Editing a minibinder against a Chromadorea SCP domain

The target was an SCP domain-containing protein from Chromadorea, a class of nematodes.

Target sequence: MTVQPHANGHHPFALQFLDANNSYRRKHSVPELQLSLELCTLATEWACFLASQRYLKYKETPDLGENITFFPKSLTAKEVCDYWYKESKVYEYNTPGWQPGTNYFTQVIWKDTKEIGIGTAPLPLVFHKHPKTNDTIPNPLNGYKVVVAFYSPPGNNNHAGQFAANVIPPLKELTSNQGLFNK

Starting binder, 67 residues: DERKEREKRRIKREYLREQRRIRDEMLAAREELGDSEELFEVFLEAFQDMQANRHQFRKRMAAVDEE

Co-folded model of the target and the binder:
């Protein structure tokens, strides 16, 4: 008798993203997030809207942090989280604050954020007629999806001291094993 | 206080105007270029511009709160 590998009423993508996000948060010594079904619903609705428009924009909800990106449909939840987290490589903890190209990362590990919702929507396939040949040509965004993560309370607060208090350096995993073994 | 709230409303109005300007330029590019690979790069660059504008907005709002 085989058991279906299925989340208990939750989308597998959302559960896998939550696990990846919380793995990074543990490395940064900040509390784990809880998955919010309400935020997942909002994130899926926004993802569907953006997919229909075929461009990205923020929802502009002041009570939410927003990570939003186009990804190839094949990307797993872990790969999406890794993409947002990779900005950690350029964040300078000794000068806390907003830094170009780091806002996805700082939201992922923002200490005071408690809840996350995540949703995805594939872009509809769109085809066009080439004006000279009349050939059917595919839209370049075919094969992509929108991924939306909403975080509550929002991160990336620019008030004084907020980045220092909420963007905590990771524990020993910054230490290179090559350096330790060569000494 | 009333002066801080007026300044915040002004900053938010300027922010939203710029977000709309970026969107409108992007959509005008769609009309001109069609749905092409060049348009995809325009869309990515436009969203990066929106992100930068959102950062400046948040920075200006925090400054009003603190001064």
């Amino acid at each position: 008798m085989t058991v279906q590998p299925h989340a208990n009423g939750h989308h597998p993508f959302a559960l896998q993203f939550l696990d990846a996000n919380n793995s990074y948060r543990r490395k940064h010594s900040v509390p784990e997030l809880q998955l919010s079904l309400e935020l997942c619903t909002l994130a899926t609705e926004w993802a569907c809207f953006l997919a229909s428009q075929r461009y990205l924009k923020y929802k502009e909800t002041p009570d939410l942090g927003e990570n939003i990106t186009f990804f190839p449909k094949s990307l797993t939840a872990k790969e999406v989280c890794d993409y947002w987290y990779k900005e950690s490589k350029v964040y300078e903890y000794n000068t806390p604050g907003w830094q170009p190209g780091t806002n996805y990362f700082t939201q992922v590990i923002w200490k005071d954020t408690k809840e996350i919702g995540i949703g995805t929507a594939p872009l509809p396939l769109v085809f066009h007629k080439h004006p000279k040949t009349n050939d059917t040509i595919p839209n370049p965004l075919n094969g992509y999806k929108v991924v939306v993560a909403f975080y509550s309370p929002p991160g990336n607060n620019n008030h004084a001291g907020q980045f220092a208090a909420n963007v905590i350096p990771p524990l020993k995993e910054l230490t290179s094993n090559q350096g330790l073994f060569n000494k | 206080d009333e002066r801080k709230e007026r300044e915040k409303r002004r900053i938010k109005r300027e922010y939203l105007r710029e977000q709309r300007r970026i969107r409108d330029e992007m959509l005008a590019a769609r009309e001109e270029l069609g749905d092409s690979e060049e348009l995809f790069e325009v869309f990515l660059e436009a969203f990066q511009d929106m992100q930068a504008n959102r950062h400046q907005f948040r920075k200006r709002m925090a400054a009003v709160d603190e001064e």

The site was mostly loops, including target residues R54 to Y58, E60, W98 and N158 to A160, with strand residues E66 and F70 and helical Y104. The binder lay against it with two helices. All structures and binding effects here were predicted from models, and none was measured. Each step edited the working design, the best so far, and was compared with it.

With M26E+L27F in helix 1 and M50Y+H55V in helix 2, predicted binding went down. Binder E26 only grazed target Y55, which methionine had covered, and Y50 left target K57 for L56 and Y58. Binder F27 and V55 kept their positions' contacts with target Y55 and W98. The pose also shifted, and no single edit could be blamed.

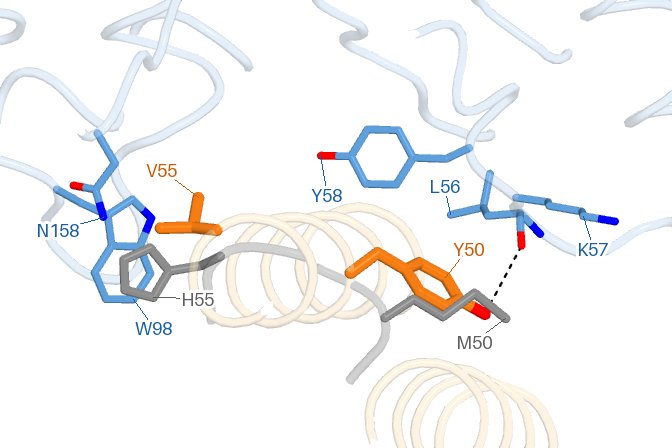
M50Y+H55V near target L56, K57, Y58, W98 and N158, with old side chains gray, new ones orange and target residues blue. The close-ups each come from a single predicted structure, whose polar contacts are dashed; some don't hold up in repeat predictions, and the text doesn't count them.

E66Y, in helix 2, was predicted to make the binder far inferior. Glutamate had rested on target H159 and hydrogen-bonded to the backbone of A160. Tyrosine merely lay against A160, suggesting that ring contact could not replace the carboxylate's bond.

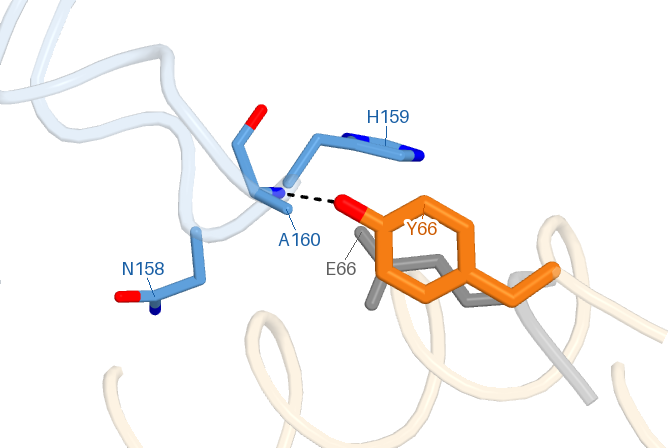
E66Y beside target N158, H159 and A160.

Modeling suggested that, upon R23E in helix 1, the binder gained affinity. Arginine had held its positive charge close to target K57. Glutamate formed a salt bridge with that lysine and added a hydrogen bond to target Y55, so repulsion probably became attraction. R23E was carried forward.

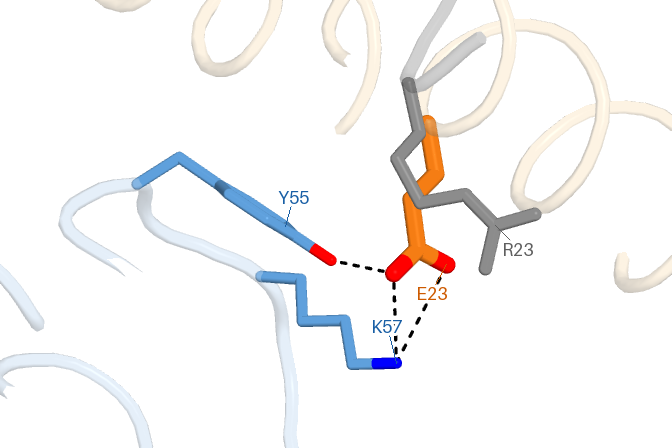
R23E beside target Y55 and K57.

The R54F variant was expected to bind far less tightly. In helix 2, the arginine had lain against target Y58, paired with target E60 and E66, and hydrogen-bonded to the backbone of L64. Phenylalanine could supply neither charge nor hydrogen bonds, which likely explained why no reliable binding pose emerged.

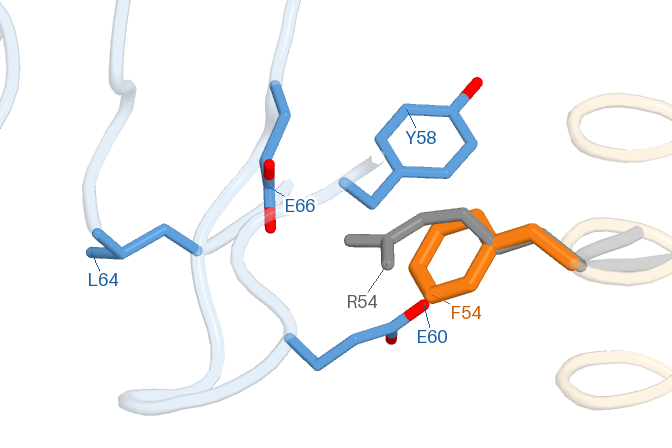
R54F, laid onto the earlier design's pose, with target Y58, E60, L64 and E66.

Predicted binding fell sharply with F47Q in helix 2. The ring had sat against target L56, K57 and Y58. Glutamine kept only L56 of these, and its hydrogen bonds to target Y104 and the I68 backbone apparently did not repay the lost nonpolar contact.

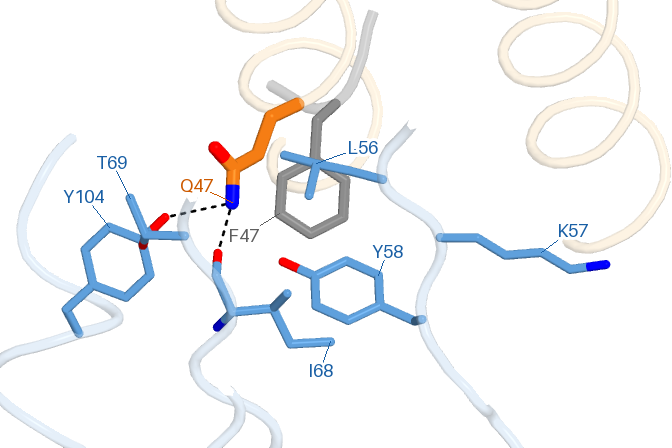
F47Q among target L56, K57, Y58, I68 and Y104.

Y15H+E23D+E37R+R58Y, spanning both helices, left the binder far inferior in the prediction. No dependable pose was found. Binder Y15 had hydrogen-bonded to target E60, E23 had paired with K57, and R58 with D63, while E37 had only brushed P140. Shortening the acid or removing the arginine could have broken a salt bridge, but the effects were inseparable.

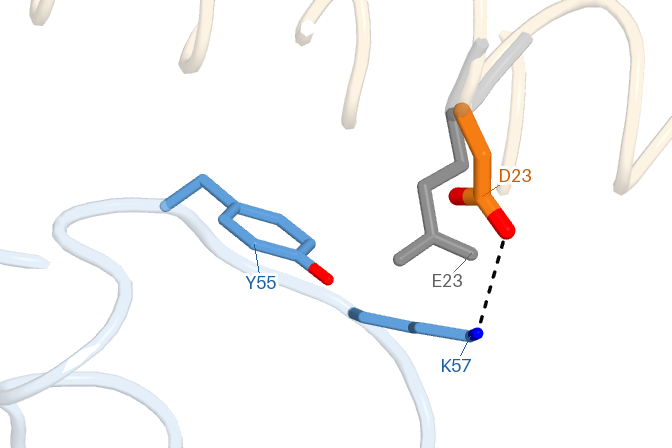
E23D beside target Y55 and K57.

Upon F47E, the modeled binder lost much of its affinity. Glutamate touched target L56 and hydrogen-bonded to T69 and Y104 but gave up K57 and Y58, and binder M50 also slipped off K57. As with glutamine, polar bonds seemed a poor exchange for the ring.

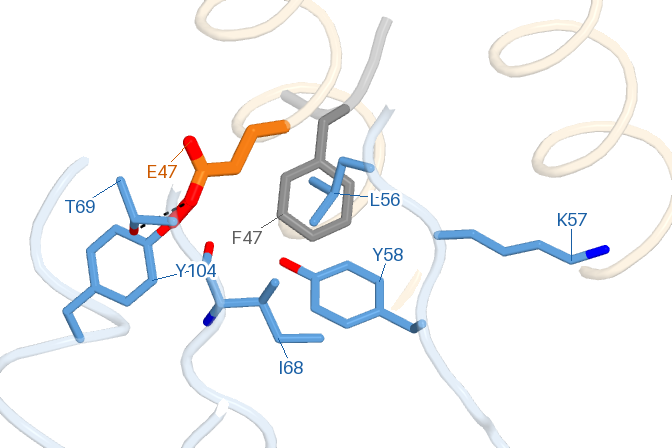
F47E among target L56, K57, Y58, T69 and Y104.

The M26K+R54L+D65E+E66S variant was expected to bind far more weakly. It had no trustworthy pose. The edits touched binder M26 on target Y55, the salt bridges of binder R54, and the hydrogen bonds from binder D65 and E66 to target H159 and A160. Given R54F, losing the arginine might have sufficed, though this step did not isolate it.

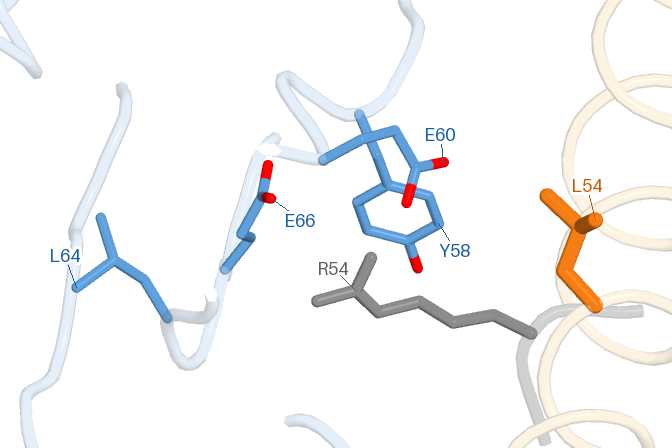
R54L, laid onto the earlier design's pose, with target Y58, E60, L64 and E66.

With H55R in helix 2, computed binding dropped. Both side chains leaned on target W98, but only histidine hydrogen-bonded to N158 in this comparison. Its compact ring perhaps placed a polar atom where the long arginine did not.

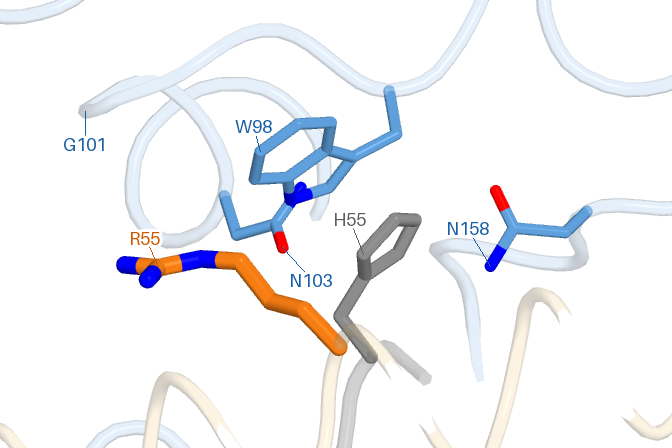
H55R near target W98, N103 and N158.

F43V+L44T+F47D+F57Y, all in helix 2, was predicted to make a far poorer binder. Binder position 43 moved from target R54 and Y55 to L56 and F70, while 44 and 57 made no lasting contact before or after. Binder D47 hydrogen-bonded to target Y58 and Y104, but M50 and Q51 lost contacts. The result fitted the earlier polar replacements of F47, although the other edits may have contributed.

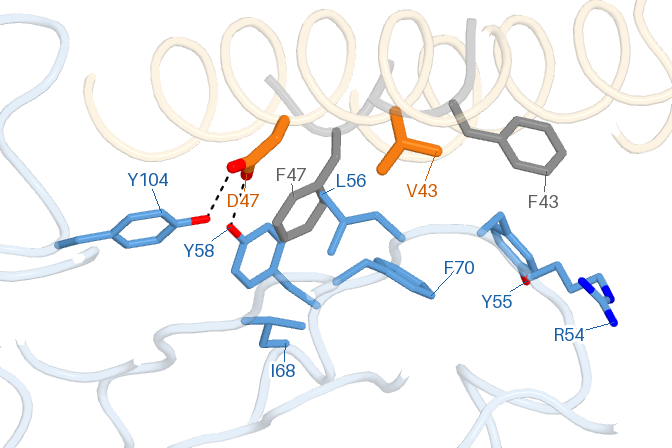
F47D+F43V among target R54, Y55, L56, Y58, F70 and Y104.

Modeling indicated that L27A, in helix 1, cost the binder affinity. Leucine had rested on target Y55, and alanine was evidently too short to stay in contact with that ring.

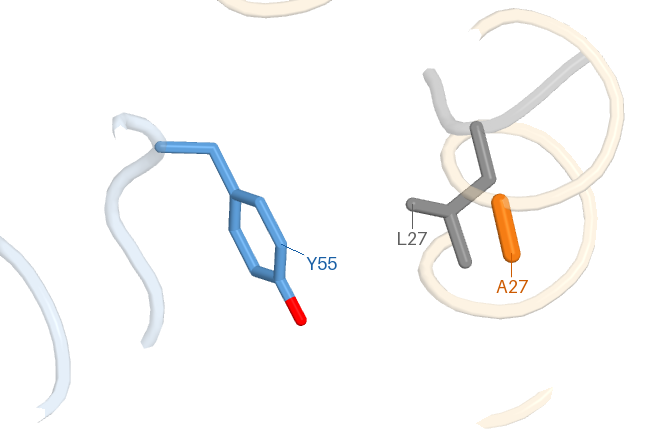
L27A beside target Y55.

The M50I variant was expected to bind less tightly. Methionine had lain along target K57, whereas isoleucine met Y58. The flexible, unbranched chain may have followed the lysine's hydrocarbon stem better; tyrosine here had lost the same contact.

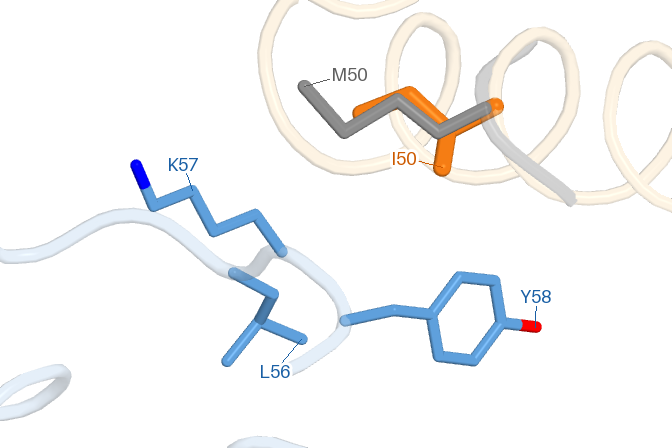
M50I near target L56, K57 and Y58.

With K59F in helix 2, predicted binding stayed about level. Both side chains only skimmed target N158, so the position probably contributed little. The edit was not kept.

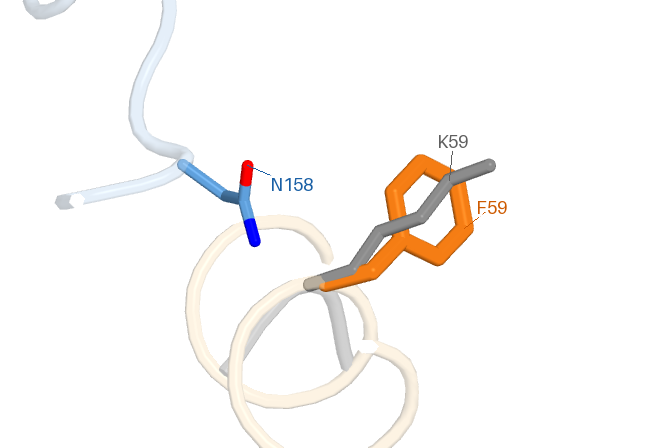
K59F beside target N158.

F43S was predicted to make the binder superior. Serine all but gave up the ring's contacts with target R54 and Y55, and binder D35 let go of target N139. However, binder F40 and L44 now reached target F70. Removing bulk may have let helix 2 settle there, although the contacts did not fully explain the gain. F43S was carried forward.

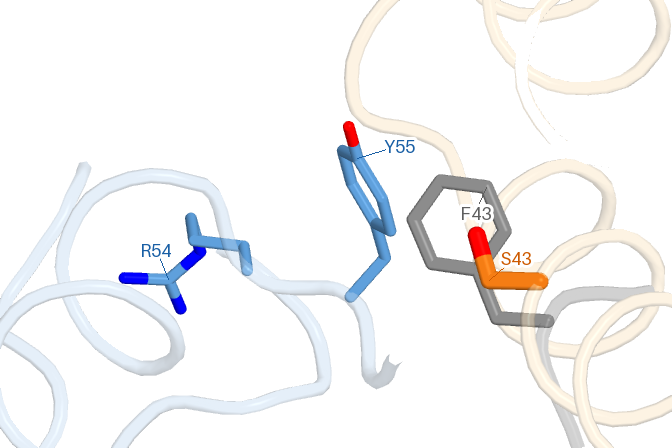
F43S beside target R54 and Y55.

Upon R17A+L39M+L44M+K59V, the binder gained affinity in the models. Binder M44 kept leucine's contact with target F70 and added L56. Position 17 in helix 1 and position 39 in helix 2 still had no stable target contact, and V59 only brushed N158. Elsewhere, binder F40 gained target P140 and R58 gained N156. Wider nonpolar coverage by M44 was a plausible cause, but it was never tested alone. All four edits were kept.

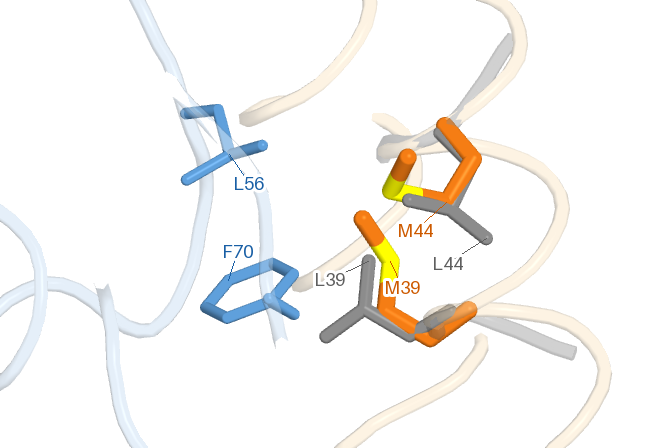
L44M+L39M with target L56 and F70.

The best design overall thus carried R17A+R23E+L39M+F43S+L44M+K59V. Its predicted binding was far better than the starting binder's, and its interface was modeled with confidence.

Final sequence: DERKEREKRRIKREYLAEQRRIEDEMLAAREELGDSEEMFEVSMEAFQDMQANRHQFRVRMAAVDEE

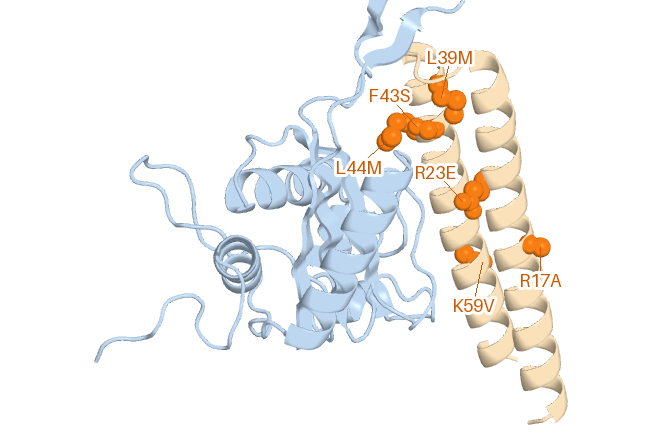
The final complex, with the target pale blue, the binder pale orange and side chains differing from the start as orange spheres.

Against this target, the predictions favored nonpolar cover of the loop from Y55 to Y58, framed by complementary charges. On the binder, that meant phenylalanine at 47, methionine at 50 and leucine at 27, with glutamate at 23 facing target K57 and arginine at 54 facing target E60 and E66. Histidine at 55 suited target W98, and glutamate at 66 suited the A160 backbone. A small serine at 43 was preferred to phenylalanine, with F40 and, less certainly, M44 covering target F70, while position 59 seemed tolerant. The predictions disfavored positive charge near target K57, polar replacements at binder 47, nonpolar ones at 54, tyrosine at 66, arginine at 55, isoleucine at 50 and trimming 27 to alanine.